# Tuning a nanobody against a DUF1508 domain protein

The target is a DUF1508 domain-containing protein from the Rhizobium/Agrobacterium group.

Target sequence: MSSLSGYETHEGLSVRVEIFQIAGTDHWWLEVIDTNGRLTRWDAPFASEKDAYLEFCATVVIEGMREFTQ

Starting nanobody: QVQLQESGGGLVQAGGSLRLSCAASGNLDGDNLMGWYRQAPGKERELVASITNGGSITYADSVKGRFTISRDNAKNTVYLQMNSLKPEDTAVYYCAAIILDDDDDSGTPQGYNAYWGQGTQVTVSS

The predicted pose of the binder on its target:
Amino acid sequence: MSSLSGYETHEGLSVRVEIFQIAGTDHWWLEVIDTNGRLTRWDAPFASEKDAYLEFCATVVIEGMREFTQ
Amino acid sequence: QVQLQESGGGLVQAGGSLRLSCAASGNLDGDNLMGWYRQAPGKERELVASITNGGSITYADSVKGRFTISRDNAKNTVYLQMNSLKPEDTAVYYCAAIILDDDDDSGTPQGYNAYWGQGTQVTVSS
């Protein structure tokens, strides 16, 4: 679990960001979980934990937190 | 300060191809993401494709297998090769850049900055 994982609150909405590496790989994965347990998963890995975090930030800035919640 | 300039949009028949370019000027030092986002009339803006300076790529499901994003880090330019175009791809395509503000050695970003291009129209006729 990356140190970049944690709770993120933007636009009055909160999600948990999970950035993790599967054992035996050099690839990082990104998942976002809203307060109701709705899971958003990216289906391709990232080269670094910062790359995964960048994708989360881009989603918030460009599409908004509502992409994760409904 | 970063400025983004899109080019390559236009009118094309269904089944055709276009190649979009986005050149960034200014300081892109540090971890960053550049990407393409599109908005059709009456619809919300959506991801098309993104690429980090580390080479991580994300595609929207609707474009997988048809569009290819690539990046020339020496020129700070991203490209979107759009093949097998459909009328539903008609939209204004925006280039965007997200740059992490990471000014210490902790590996924890202090924030980020976001920049947008003005957009380029892609129209796919049937």
């Amino acid at each position: 679990m990356s140190s970049l994982s944690g709770y993120e609150t933007h636009e009055g909405l909160s999600v948990r960001v999970e950035i993790f590496q599967i054992a035996g790989t050099d690839h990082w994965w990104l998942e976002v979980i809203d307060t109701n347990g709705r899971l958003t998963r990216w289906d391709a890995p990232f080269a670094s934990e910062k790359d995964a975090y960048l994708e989360f930030c881009a989603t918030v800035v460009i599409e908004g937190m509502r992409e994760f919640t409904q | 300060q970063v400025q983004l300039q899109e080019s390559g949009g236009g009118l094309v028949q269904a089944g055709g191809s276009l190649r979009l370019s986005c050149a960034a000027s200014g300081n892109l030092d540090g971890d960053n993401l550049m990407g393409w986002y599109r908005q059709a009339p009456g619809k919300e803006r959506e991801l098309v494709a993104s690429i980090t300076n580390g080479g991580s790529i994300t595609y929207a499901d609707s474009v997988k297998g048809r569009f290819t994003i690539s990046r020339d880090n020496a020129k700070n330019t991203v490209y979107l090769q759009m093949n097998s175009l459909k009328p539903e791809d008609t939209a204004v395509y925006y280039c965007a850049a997200i740059i992490l503000d990471d000014d210490d050695d902790s590996g924890t970003p202090q924030g980020y900055n976001a920049y947008w291009g003005q957009g380029t129209q892609v129209t796919v006729s049937s």

The site centers on a target helix, with acidic D51, E55 and E63 alongside nonpolar L54, A58, V61 and I62. The nanobody's CDR2 meets the acidic side and a neighboring loop, while CDR1 and CDR3 reach the nonpolar stretch and the target's K50 and Y53. Numbering runs sequentially along each chain, without an antibody scheme, and all mutations are in the nanobody.

Every structure here comes from a model, and every effect on binding is computed from those structures, not measured.

## What does S50R + I98F do?

Predicted binding is stronger, and this variant becomes the running best. In CDR2, S50 only hydrogen-bonds to the target's E55, whereas the long, positive arginine forms salt bridges with E55 and E63 and a hydrogen bond to T59. In CDR3, phenylalanine keeps isoleucine's packing against the target's L54, A58 and V61 and adds C57. Either mutation could be responsible.

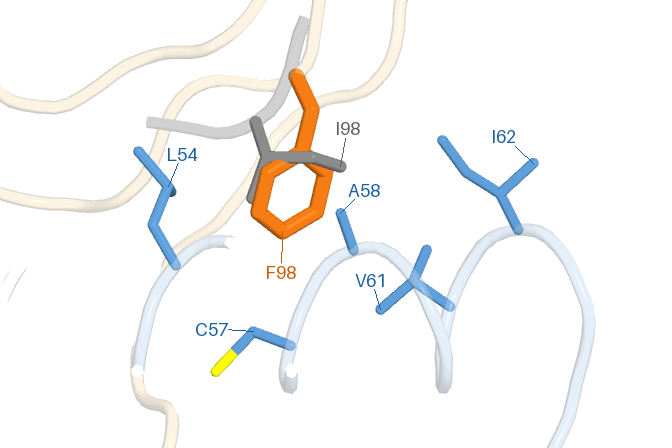
I98F beside target L54, C57, A58 and V61, with the old side chain gray, the new one orange and the target's residues blue. In every panel, a dashed line is a polar contact in that particular model; the description keeps to bonds found in a majority of the models.

## How does L33I + R50Y fare?

It scores far below the running best, and the model finds no convincing way to dock it. Tyrosine lacks the charge that pairs R50 with the target's acids, and isoleucine reshapes a CDR1 side chain that rests on target L54 and A58. Without a reliable structure, these are only candidate causes.

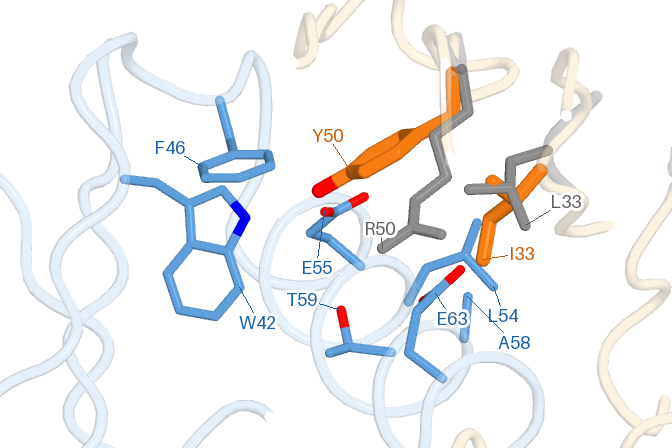
R50Y and L33I laid onto the earlier pose, near target L54, E55, A58 and E63.

## What happens with S56M + T108V?

The pair is predicted to diminish binding sharply. CDR2's S56 hydrogen-bonds to the target's D51 and the backbone of A47. Methionine gives up those bonds and lies against target W42 and F46, apparently a poor trade. CDR3 position 108 only grazes the target with either side chain.

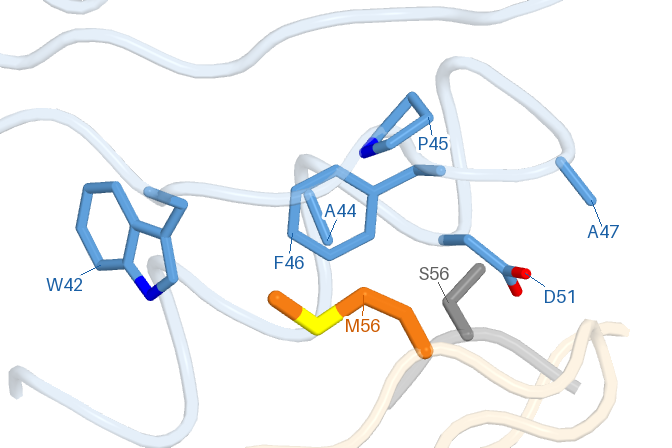
S56M near target W42, F46, A47 and D51.

## Where does D31E + R50H land?

It lands far below the running best. Histidine still hydrogen-bonds to the target's E55, but it is shorter than arginine and mostly neutral, and the salt bridges disappear. In CDR1, D31's salt bridge to target K50 goes too, with the longer glutamate sitting near the like-charged target D51. Both changes plausibly hurt.

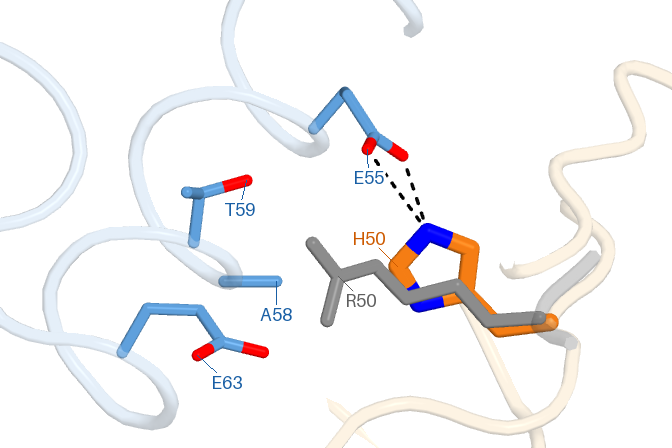
R50H among target E55, A58, T59 and E63.

## What about R50L + T52Q?

This variant badly underperforms in silico and has no dependable bound structure. Leucine can offer the target's acids neither charge nor hydrogen bonds. Glutamine lengthens CDR2's T52, which fits against target D51 and L54 and hydrogen-bonds to D51. The two effects cannot be separated.

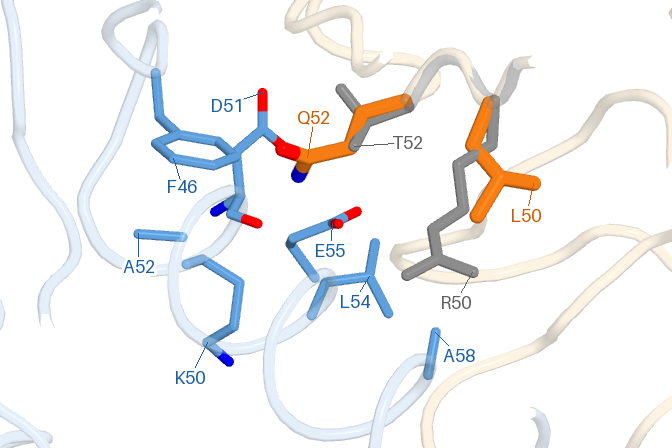
R50L and T52Q overlaid on the earlier pose, with target D51, L54 and E55.

## Does T52S + L100V change the picture?

Predicted binding is about the same, so the running best stays. Serine retains the hydrogen bond to the target's D51 but loses threonine's packing. In CDR3, valine retreats from target Y53 and only brushes L54. This suggests that the packing at both positions is dispensable.

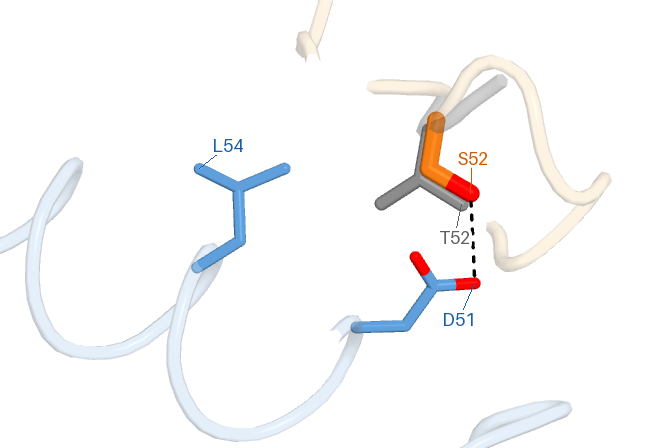
T52S next to target D51 and L54.

## What comes of G54M + D104E?

The variant scores level with the running best. Like the glycine it replaces in CDR2, methionine only skims the target around A47 and D51. CDR3 position 104 has no lasting contact with either acid, so neither mutation has much to act on.

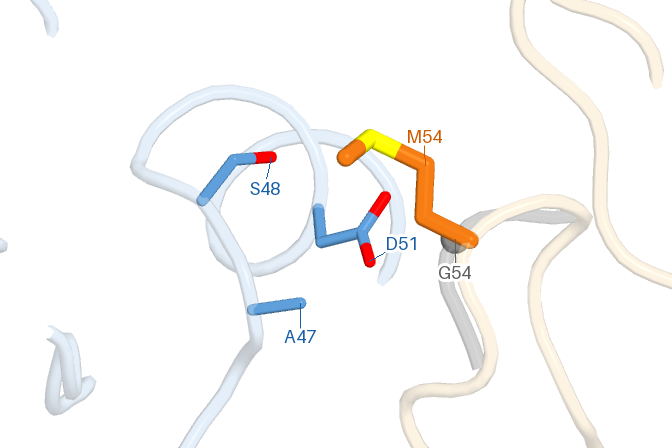
G54M near target A47, S48 and D51.

## How does T52Y + G107Y compare?

It is predicted to bind much more weakly. Y52 spreads over the target's F46, D51, L54 and E55, but its hydrogen bond goes to E55 instead of D51. CDR3 position 107 keeps its backbone hydrogen bond to target Y53. The large ring at 52 may disturb a snug fit, though the second tyrosine could also contribute.

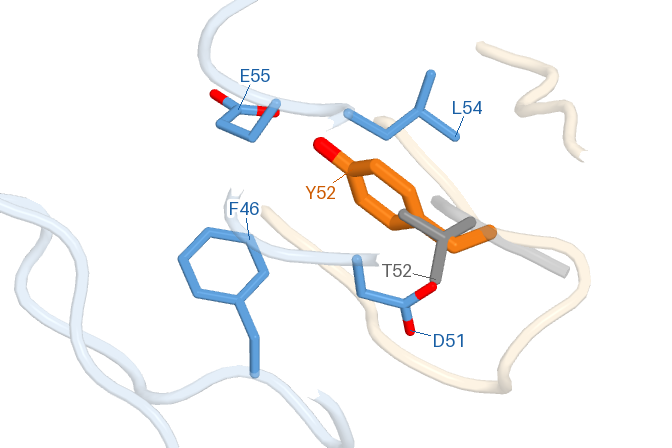
T52Y against target F46, D51, L54 and E55.

## What is the effect of S106D + P109K?

Predicted binding hardly moves. Both positions lie in CDR3, where 106 stays clear of the target before and after. Lysine gives up proline's contact with target Y53 and finds no stable replacement, so that contact seems to matter little.

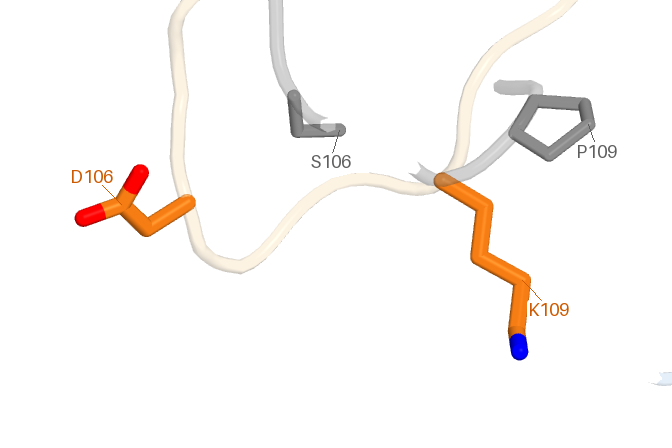
P109K and S106D, with the old binder laid onto the new pose and no target residue close enough to draw.

## What does F98R + P109D do?

Predicted binding is much weaker. Arginine leaves the target's L54 and C57 and lies along A58, V61 and I62, a nonpolar surface with nothing to offset its charge. Aspartate at 109 loses target Y53, as lysine did harmlessly. That makes R98 the likelier culprit, although another acid in an already acidic CDR3 may not help.

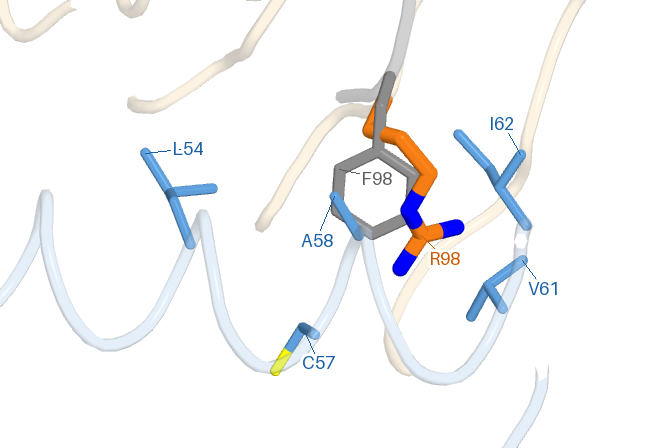
F98R over target L54, C57, A58, V61 and I62.

## How does F98I + T108L turn out?

It roughly ties with the running best. Restored isoleucine covers less of the helix, touching target A58 and I62, while leucine at 108 settles against target L4 and Y53. Unless the leucine is compensating, position 98 needs no aromatic ring, which hints that R50 drove the earlier gain.

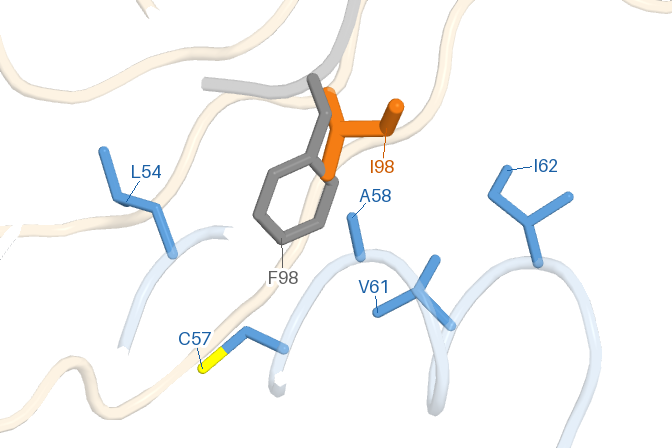
F98I beside target L54, C57, A58, V61 and I62.

## And G54H + Y112V?

This pair is predicted to diminish binding. Histidine adds packing and a hydrogen bond to the target's D51, while in CDR3 the smaller valine swaps Y112's contact with target V61 for C57. Since methionine is tolerated at 54, the loss of tyrosine is the more natural suspect, though histidine could crowd CDR2.

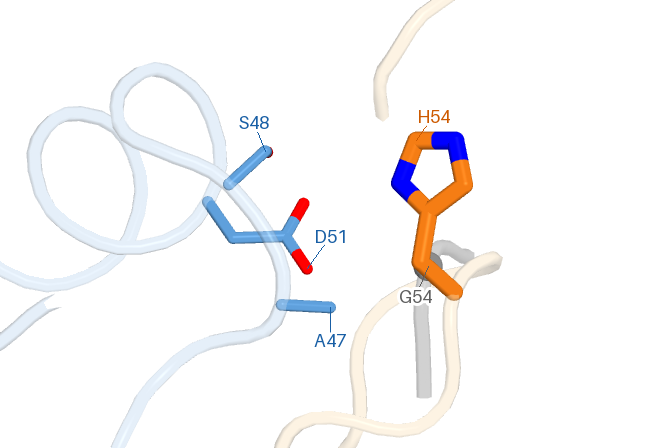
G54H near target A47, S48 and D51.

## What happens with D31G + T52N?

The variant falls far below the running best, with no trustworthy placement on the target. Glycine removes the side chain that pairs with target K50 and may loosen CDR1. Asparagine is polar, but its shape may not reproduce T52's hydrogen bond to target D51. Neither explanation can be checked here.

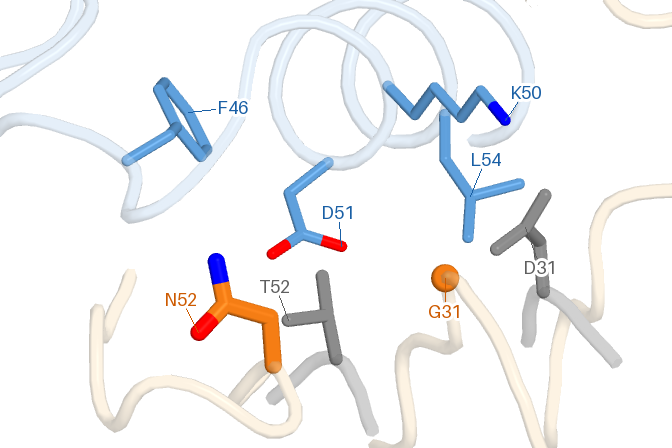
T52N and D31G with target F46, K50, D51 and L54.

## Where does N32M + P109T end up?

It underperforms heavily in silico, and the contacts do not explain why. CDR1 position 32 grazes the target's L54 before and after, and the nanobody's T52 slips off that leucine. Threonine at 109 loses target Y53, a loss tolerated with lysine. N32 might support the shape of its loop, but that is a guess.

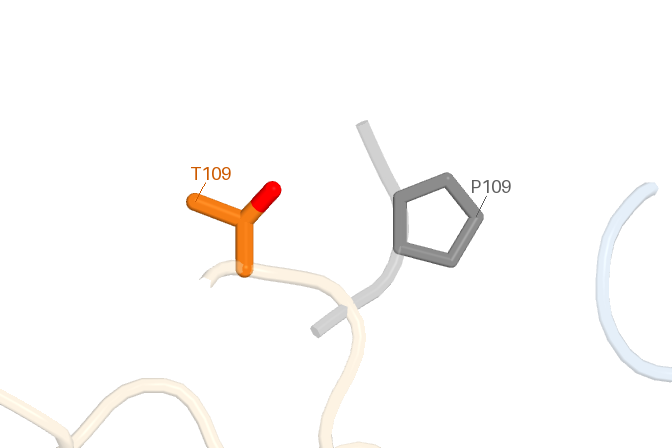
P109T, with the old binder laid onto the new pose and no target residue near enough to show.

## How does D31S + S56L perform?

It is predicted to bind far more weakly. S31 still touches the target's K50, without a salt bridge. Leucine at 56 shifts to target A44, P45 and F46, abandoning serine's hydrogen bonds, and the nanobody's T52 also loses its bond to target D51. As with methionine, nonpolar packing seems a poor substitute for this polar network.

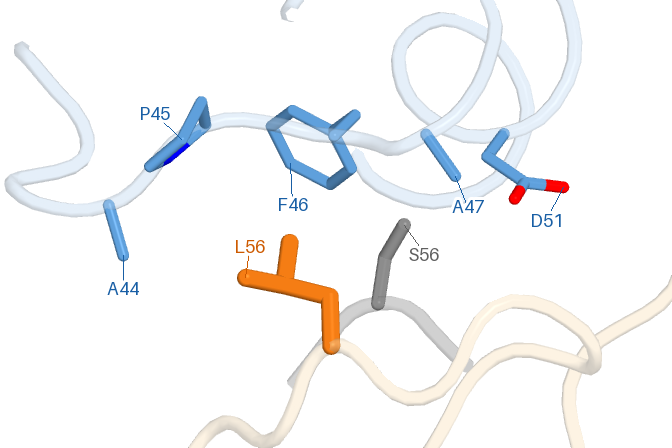
S56L near target A44, P45, F46, A47 and D51.

## Does G54S + S106D make a difference?

There is no clear change in predicted binding. Serine at 54 only brushes the target's A47 and D51, and position 106 again has no persistent partner. Both appear to be peripheral.

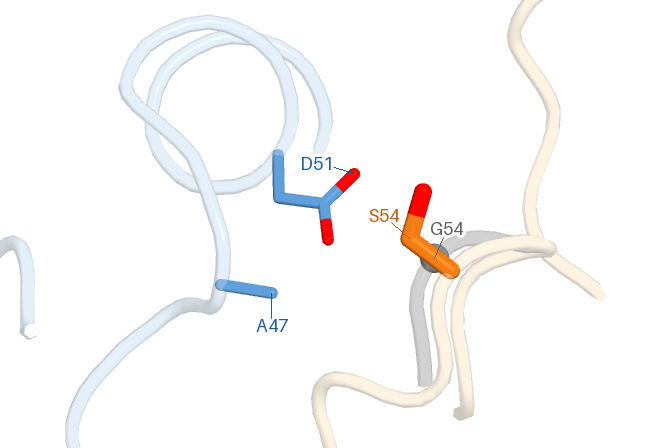
G54S beside target A47 and D51.

## What comes of S56F + G107Y?

This variant scores below the running best. Phenylalanine lies against the target's W42, A44, P45 and F46, at the price of serine's hydrogen bonds. Y107 keeps its backbone bond to target Y53 and adds packing there. The result fits the pattern at 56, although G107Y has never been tested alone and may share the blame.

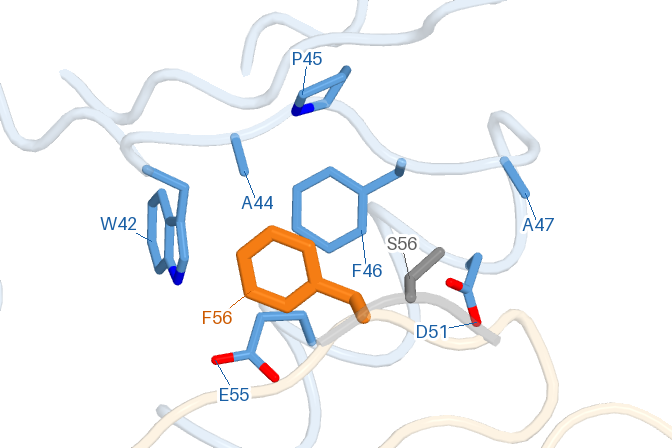
S56F with target W42, A44, P45, F46, A47 and D51.

## What about T52V + T108N?

Predicted binding is weaker. Valine has nearly threonine's shape and still packs against the target's D51 and L54, but cannot hydrogen-bond. Asparagine at 108 makes only glancing contact. Since serine keeps the bond to D51 and is tolerated, the hydroxyl looks like the useful part of T52.

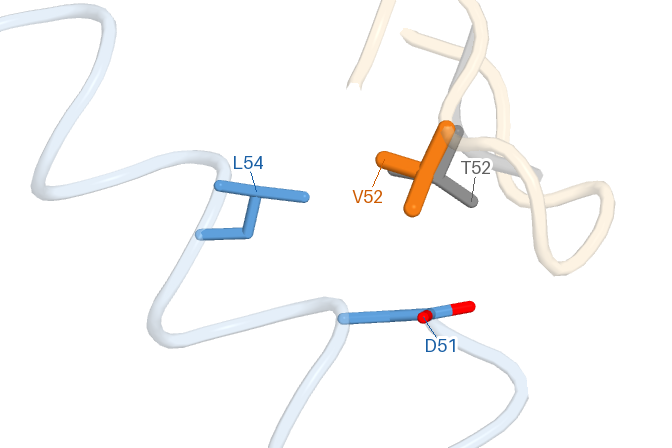
T52V against target D51 and L54.

## How does D31L + F98M fare?

It is predicted to bind more tightly and becomes the running best. Leucine at 31 has no lasting target contact, so the salt bridge to target K50 is evidently not essential. Methionine at 98 lets go of target L54 but keeps C57, A58 and V61. Meanwhile, the nanobody's N32 gains packing on target L54, Y37 on E63 and R50 on A58.

A flexible methionine may let the interface settle, or removing an acid may suit this acidic target. The contacts do not decide between them.

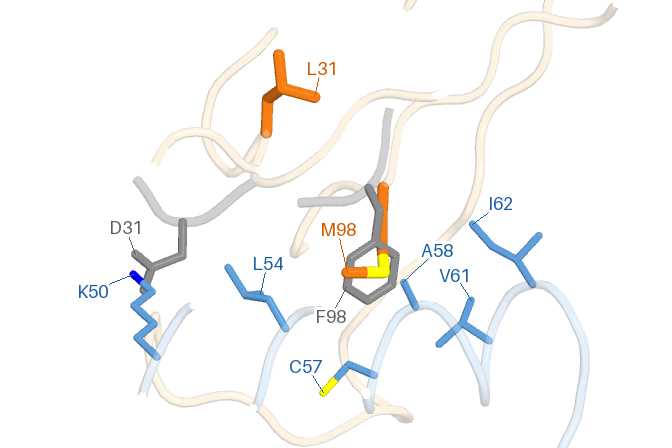
F98M and D31L with target K50, L54, C57, A58 and V61.

## The resulting nanobody

The best design overall carries D31L + S50R + I98M. It scores far above the starting nanobody, and its interface is modelled with confidence.

Final sequence: QVQLQESGGGLVQAGGSLRLSCAASGNLDGLNLMGWYRQAPGKERELVARITNGGSITYADSVKGRFTISRDNAKNTVYLQMNSLKPEDTAVYYCAAMILDDDDDSGTPQGYNAYWGQGTQVTVSS

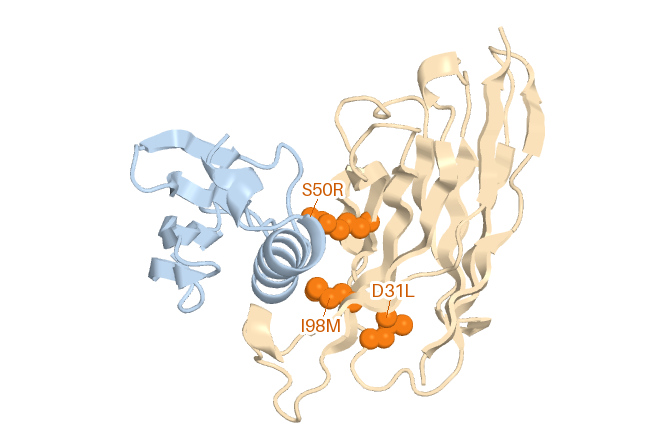
The whole final complex, with the target pale blue, the nanobody pale orange and side chains that differ from the start as orange spheres.

## What this target wants

The predictions favor a long positive side chain at nanobody position 50, where arginine bridges the target's E55 and E63. Every variant replacing it fares much worse, though each has a second mutation. Nearby, they favor small hydroxyl residues facing target D51: threonine or serine at 52 and serine at 56.

Over the target's C57, A58 and V61, position 98 appears to need a nonpolar side chain. Methionine, paired with L31, does best, while phenylalanine and isoleucine also serve. N32 and Y112 are worth keeping on weaker evidence. Framework residues complete the modelled interface, with Y37 and W116 against target I62, E44 paired with target R66, and K64 with target D43.

Positions 54, 100, 104 and 106 accept some substitutions, and the salt bridge from position 31 can go. The predictions argue against removing the charge at 50, putting charge at 98, or trading the hydrogen bonds at 52 and 56 for bulk, even when the larger residue touches more of the target.